Biochemist: Our target is large ribosomal subunit protein bL21 from Hamiltonella defensa subsp. Acyrthosiphon pisum, and the binder is a 125-residue nanobody.

Target: MYAVFQSGGKQHRVTEGETVRLEKLSNVTGEKINFNQVLMISDGETIKVGAPLINGGLVQAEVMAHGRADKIKIIKFRRRKHYRKQQGHRQWFTDVKIIGIIS

Starting nanobody: EVQLLESGGGLVQPGGSLRLSCAASGFTSDYYYMSWVRQAPGKGPEWVSGIVSFVDVTYYARSVKGRFTISRDNSKNTLYLQMNSLRAEDTAVYYCARTDVAKVKTPHNRDFDYRGQGTLVTVSS

The predicted pose of the binder on its target:
Amino acid sequence: MYAVFQSGGKQHRVTEGETVRLEKLSNVTGEKINFNQVLMISDGETIKVGAPLINGGLVQAEVMAHGRADKIKIIKFRRRKHYRKQQGHRQWFTDVKIIGIIS
Amino acid sequence: EVQLLESGGGLVQPGGSLRLSCAASGFTSDYYYMSWVRQAPGKGPEWVSGIVSFVDVTYYARSVKGRFTISRDNSKNTLYLQMNSLRAEDTAVYYCARTDVAKVKTPHNRDFDYRGQGTLVTVSS
């Protein structure tokens, strides 16, 4: 069984027991969360699809950790011969463990 | 008015490729199950592939998995079926279909709201 839910403007396809990295949440480590923006649930043989959200659909998770994403090095060239600029880009994340999928 | 118009069919040799298109009008297809269904001469309809485009989830019949690719271009409101490694048994009229997501219980759904006129694909040496 898997679900697709939306968090932080991104879609995540998840199964129970999976650890998923999300955009930072304010929840504390160990806190249990319900995600109600569920777009789809599949149990292998059947599917349930929202329009766009499934009424009553929930993905339950537990906050495992918060951290900072790896630095992404962005090199910009203005007209290839005049200027080179390096930028570091860092995003905070929250890892959650999926503990239940409810349809 | 809802319209679905298939194109891209033709005669092709075994092992060849074709790309089918389905131009949709009269609706935005973001919140529908869009699918390809085919009907070979003297046979009933066979579900081929489907897509839930707003979650980018695709499904394939076992007979075409690995050879066919369903896709959608939302900017053109057009559904595609890329068919590779074609076989004689792929000979059929191919229809694109739209199904309200509330009616979809399985990926191989044949209970559709609208179906196009179809495009003929013939695989023959």

Where is the site?

Structural biologist: It spans target strands carrying hydrophobic Leu39, Met40, Ile47 and Val49, along with Tyr2 and Gln11, and loops carrying Glu45, Ala51 and Pro52. Numbering is sequential along each chain, with no antibody scheme. Every structure and effect on binding here is a computed estimate, not a measurement.

Biochemist: How would you classify V55I+H108R against the starting design: enhancing, neutral or detrimental?

Structural biologist: Detrimental, by prediction. Val55 in CDR2 originally rests on target Val4 and Leu39, while His108 in CDR3 has no steady partner. The mutant cannot be placed reliably, so neither mutation can be singled out. The start remains the running best.

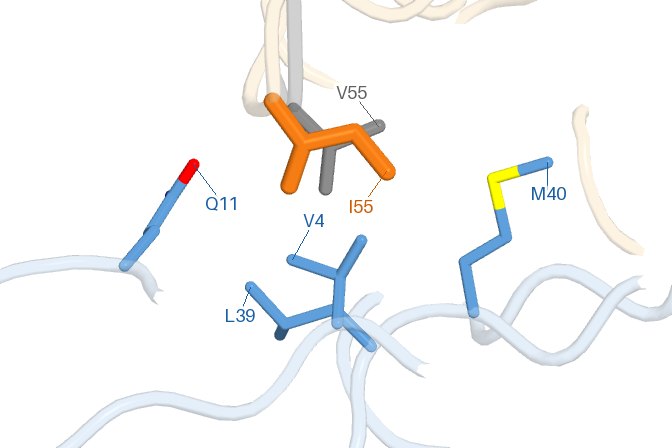
V55I near target Val4, Gln11, Leu39 and Met40, with the old side chain gray, the new one orange and target residues blue. These views use one predicted model apiece and draw its polar contacts as dashes; some don't hold up in repeat predictions, and the text doesn't count them.

Biochemist: If the running best acquires P107Y, which way does binding move?

Structural biologist: Downward, the prediction suggests. Pro107 in CDR3 lies against target Ile47, and with tyrosine no convincing complex emerges. Losing proline's rigidity might unsettle the loop in this background.

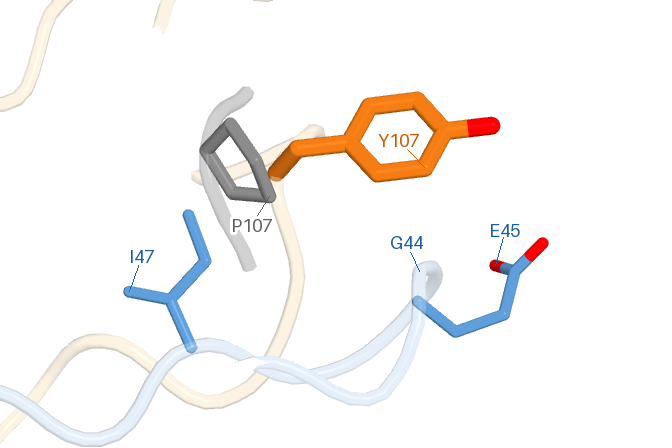
P107Y beside target Gly44, Glu45 and Ile47.

Biochemist: Does F54Y+V55I+P107Y outperform the running best?

Structural biologist: Yes, it is predicted to, and all three mutations carry forward. In CDR2, Phe54 touches target Leu39, Val49 and Pro52, with a backbone hydrogen bond to Gln11. Tyr54 keeps only Val49 of these but hydrogen-bonds to the target's Gly50 backbone. Ile55 keeps target Leu39 and trades Val4 for Gln11 and Met40.

Tyr107 retains target Ile47 and pairs backbone to backbone with Glu45, which the binder's Thr106 and His108 now also contact. Since P107Y fares worse alone, I infer that its effect depends on the accompanying CDR2 changes.

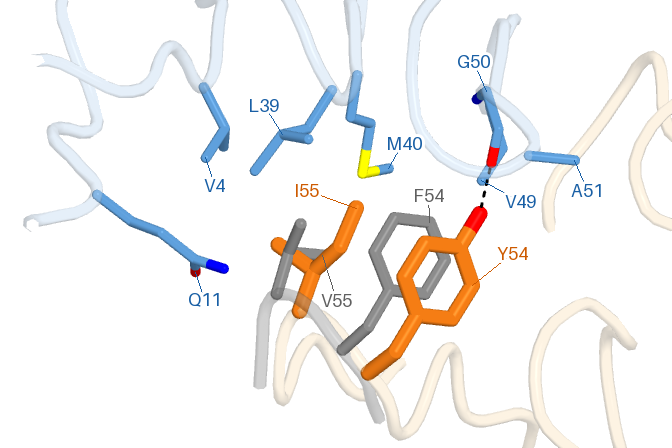
F54Y and V55I among target Gln11, Leu39, Met40, Val49 and Gly50.

Biochemist: Should I55V+Y107P go into affinity maturation?

Structural biologist: No, it undermines predicted binding severely. It removes Ile55 from target Gln11, Leu39 and Met40, and proline lacks the amide hydrogen that Tyr107 may use to pair with target Glu45. No reliable placement remains. This design is the start plus F54Y, so that mutation alone does not explain the earlier gain.

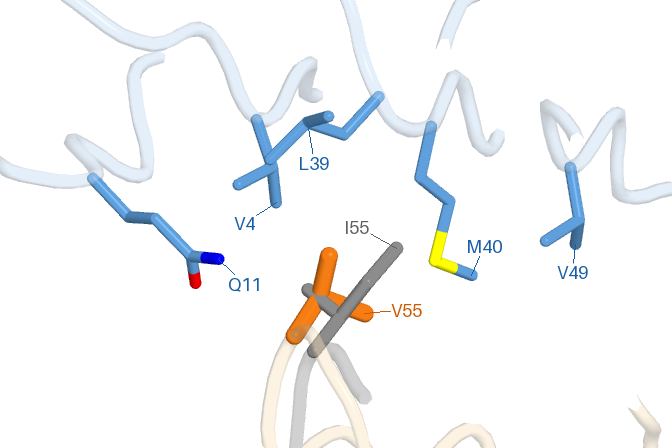
I55V near target Val4, Gln11, Leu39, Met40 and Val49.

Biochemist: Is V52I+H108R enhancing, neutral or detrimental?

Structural biologist: Enhancing, as computed, and it becomes the running best. Ile52 in CDR2 meets target Val49 just as valine does. Arg108 turns histidine's hydrogen bond with target Glu45 into a salt bridge, a natural match for a carboxylate. Elsewhere, Tyr54's backbone bonds to target Gln11 and Thr106 bonds to the target's Glu45 backbone, while Tyr59 loses its hold on target Tyr2 and Met40. The charge pair is an appealing explanation, but neither mutation appears alone.

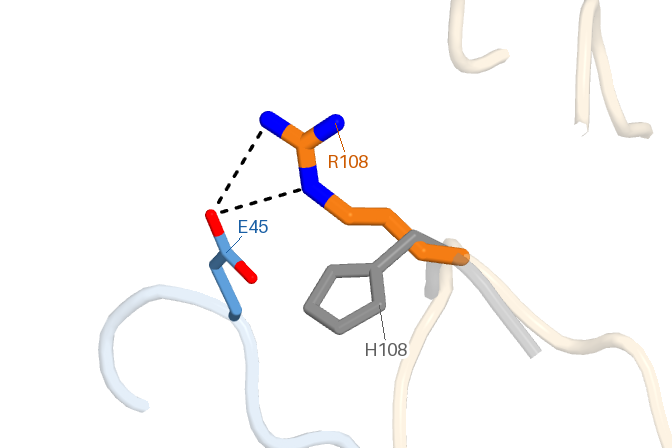
H108R beside target Glu45.

Biochemist: Suppose the running best takes K105M. Where does binding go?

Structural biologist: Most likely downward, by prediction. Lysine and methionine at this CDR3 position make the same backbone hydrogen bond with target Ile47, so the contacts don't explain the loss.

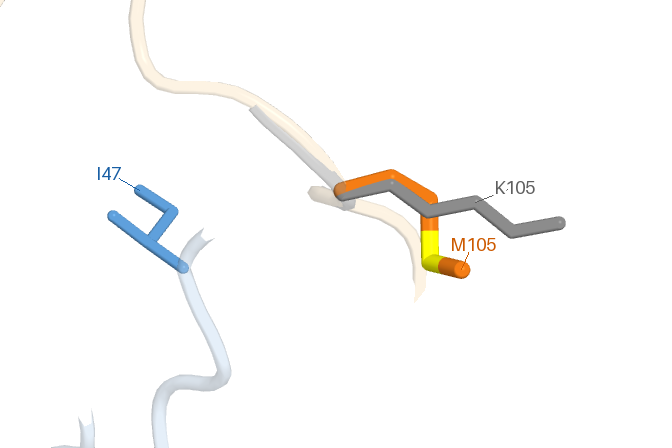
K105M beside target Ile47.

Biochemist: Is it fair to say I55V alone outperforms the running best?

Structural biologist: No, it is expected to underperform. Ile55 reaches target Gln11, Leu39 and Met40, whereas valine, one carbon smaller, reaches only Leu39. Its CDR2 neighbors gain contacts, but Val101 in CDR3 loses target Ala51. Isoleucine probably fills this spot better.

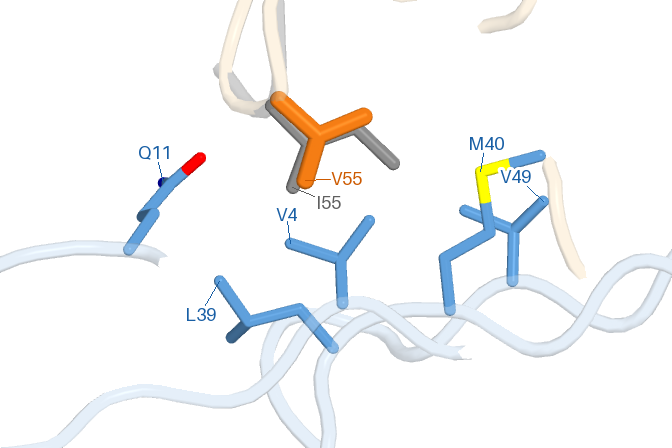
I55V with target Gln11, Leu39 and Met40.

Biochemist: Does Y107K belong in the maturation round?

Structural biologist: No, it seems to weaken modelled binding. Lysine keeps the backbone pairing with target Glu45, touches Ile47 and bonds to the Gly44 backbone. However, the binder's Thr106 loses its bond to the target's Glu45 backbone. Perhaps the aromatic ring supports a better loop shape, since the added contacts do not compensate.

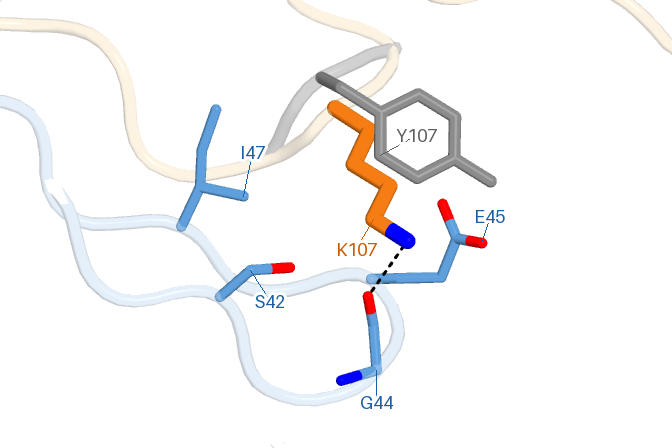
Y107K near target Ser42, Gly44, Glu45 and Ile47.

Biochemist: How would you classify Y31F?

Structural biologist: Detrimental to predicted affinity. Either ring in CDR1 lies on target Ala51 and Pro52, and the binder's Tyr59 even recovers target Tyr2 and Met40. The hydroxyl seems to matter, though the contacts do not show why.

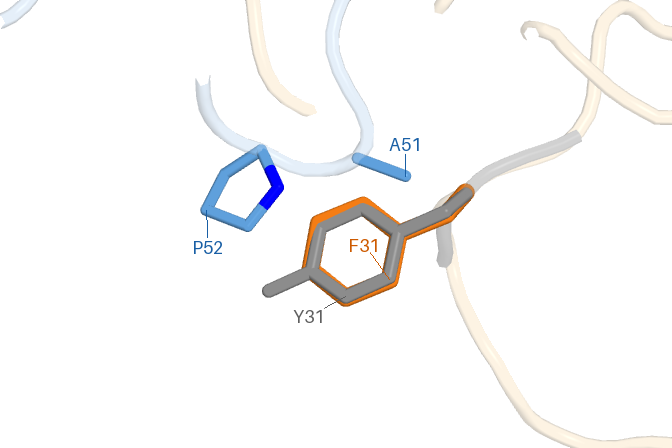
Y31F beside target Ala51 and Pro52.

Biochemist: Which direction would binding move with Y59V?

Structural biologist: Sharply downward, in the prediction. Tyr59 in CDR2 only grazes target Tyr2, Met40 and Ile47, yet with valine the nanobody finds no dependable position. A short, branched side chain may be unable to reach that hydrophobic surface.

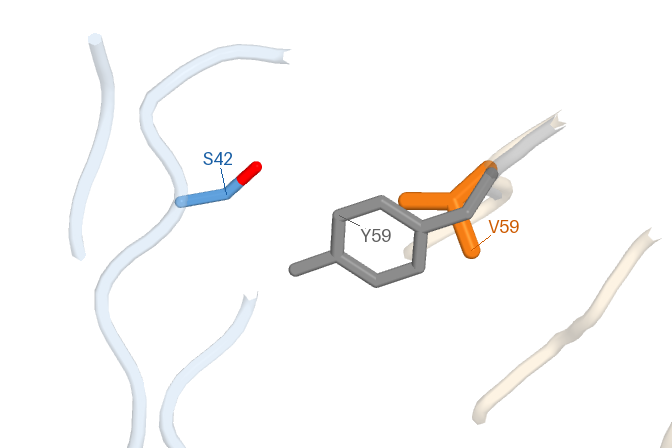
Y59V near target Ser42, with the old binder laid onto the new pose.

Biochemist: Does Y54S+K105N+Y107N beat the running best?

Structural biologist: No, its computed binding is far worse. The original residues hydrogen-bond to target Gln11, Gly50, Ile47 and Glu45, and the mutant has no trustworthy binding mode. Small polar residues can still make backbone bonds, so losing two aromatic rings may be the problem, but the three effects cannot be separated.

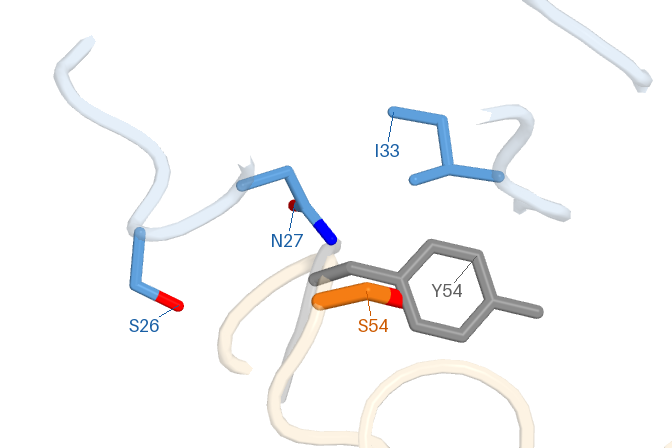
Y54S near target Ser26, Asn27 and Ile33, with the old binder superimposed on the new pose.

Biochemist: Should we take Y54H+V57I+V101W forward?

Structural biologist: No, predicted binding suffers badly. In the running best, Tyr54 bonds to target Gln11 and Gly50, Val57 touches target Met40, and Val101 sits against target Val49 and Ala51. Tryptophan might be too bulky there, but the mutant's placement is too uncertain to assign blame.

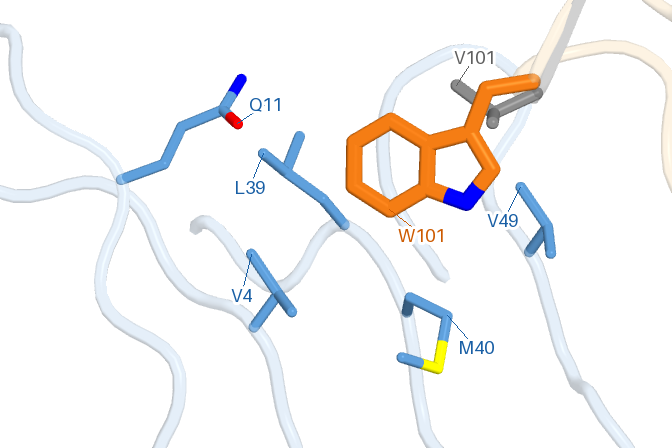
V101W near target Leu39, Met40 and Val49, with the old binder overlaid on the new pose.

Biochemist: Is Y31F+T106S enhancing, neutral or detrimental?

Structural biologist: Detrimental, as modelled. Phe31 keeps target Ala51 and Pro52, and Ser106 keeps threonine's bond to the target's Glu45 backbone, so the contacts offer no explanation. Y31F already loses alone, which leaves serine's effect unknown.

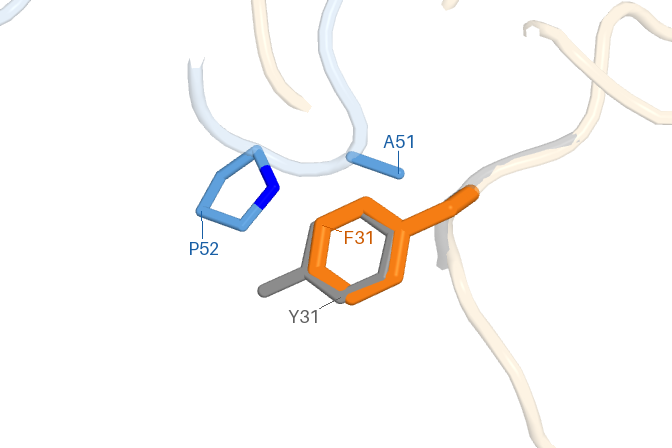
Y31F with target Ala51 and Pro52.

Biochemist: If the running best acquires Y59W, what happens to binding?

Structural biologist: It is predicted to edge upward, and this slight gain carries forward. Where tyrosine only brushes the surface, tryptophan settles against target Met40 and Ile47. Its larger ring plausibly bridges the gap, which also fits valine's poor showing.

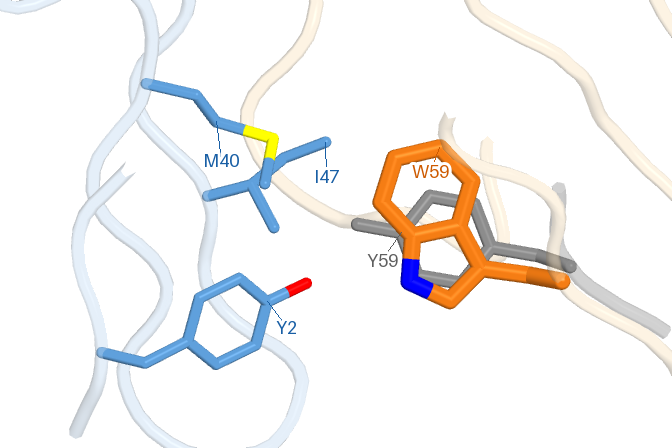
Y59W near target Tyr2, Met40 and Ile47.

Biochemist: Would you say W59Y+V101A+R108Y outperforms the running best?

Structural biologist: No, it underperforms in the prediction. Tyr59 hydrogen-bonds to target Tyr2 but gives up Met40. Ala101 keeps target Val49 but loses Ala51. Tyr108 offers target Glu45 a neutral hydrogen bond in place of the salt bridge. The binder's Tyr54 and Thr106 also lose hydrogen bonds. Any of these could contribute.

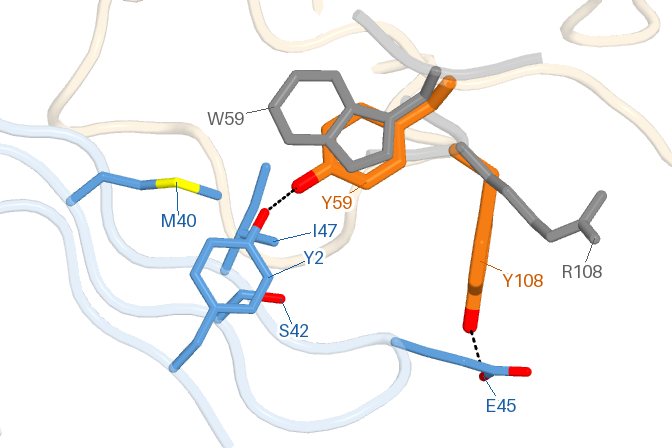
W59Y and R108Y among target Tyr2, Met40, Glu45 and Ile47.

Biochemist: With Trp59 in place, should I55V go into maturation?

Structural biologist: No, it again lowers expected binding. Here Ile55 touches only target Leu39, while valine touches both Val4 and Leu39, so simple filling cannot be the whole explanation. The binder's Tyr31 loses target Ala51 and Pro52, suggesting that position 55 influences how the whole nanobody sits.

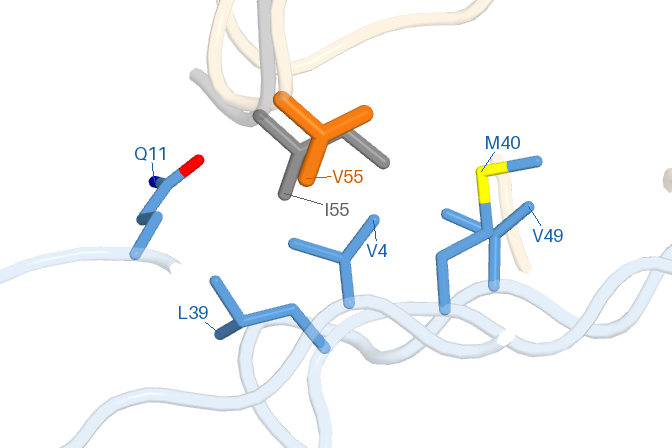
I55V beside target Val4, Leu39 and Met40.

Biochemist: How would you classify V57I?

Structural biologist: Neutral, by prediction, so Val57 stays. Isoleucine at this CDR2 position keeps target Met40 and adds Tyr2, but the extra contact brings no evident benefit.

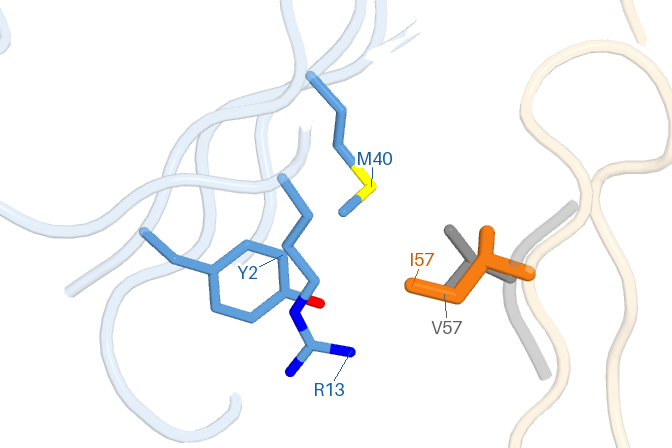
V57I near target Tyr2, Arg13 and Met40.

Biochemist: Which design is best overall?

Structural biologist: The one carrying V52I+F54Y+V55I+Y59W+P107Y+H108R. Its predicted binding is far better than the start's, with moderate confidence in the modelled interface.

Its sequence: EVQLLESGGGLVQPGGSLRLSCAASGFTSDYYYMSWVRQAPGKGPEWVSGIISYIDVTWYARSVKGRFTISRDNSKNTLYLQMNSLRAEDTAVYYCARTDVAKVKTYRNRDFDYRGQGTLVTVSS

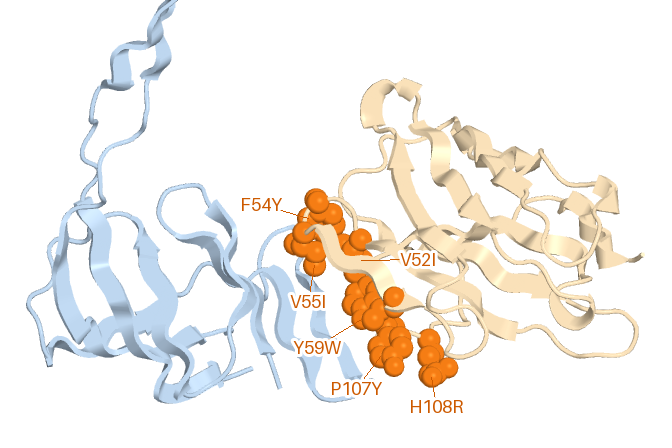
The final complex, with the target pale blue, the binder pale orange and side chains that differ from the start as orange spheres.

Biochemist: What does this target want from a binder?

Structural biologist: The predictions favor hydrophobic cover for its strands. That means binder Ile55 on target Leu39, Ile52 and Val101 on target Val49, Val104 on target Ile47, and valine or isoleucine at 57 on target Met40. Position 59 prefers a large aromatic over target Met40 and Ile47, and position 31 prefers tyrosine over target Ala51 and Pro52.

They also favor polar anchors around that patch: Tyr54 bonding to target Gln11 and Gly50, the Lys105 and Tyr107 backbones pairing with target Ile47 and Glu45, and Thr106 and positively charged Arg108 holding that same glutamate.

They argue against shrinking binder positions 55 or 59, removing Tyr31's hydroxyl, putting methionine at 105, or replacing Tyr107 with lysine. Extra contacts alone do not promise better predicted binding, and a mutation that loses by itself may still belong in a favorable combination.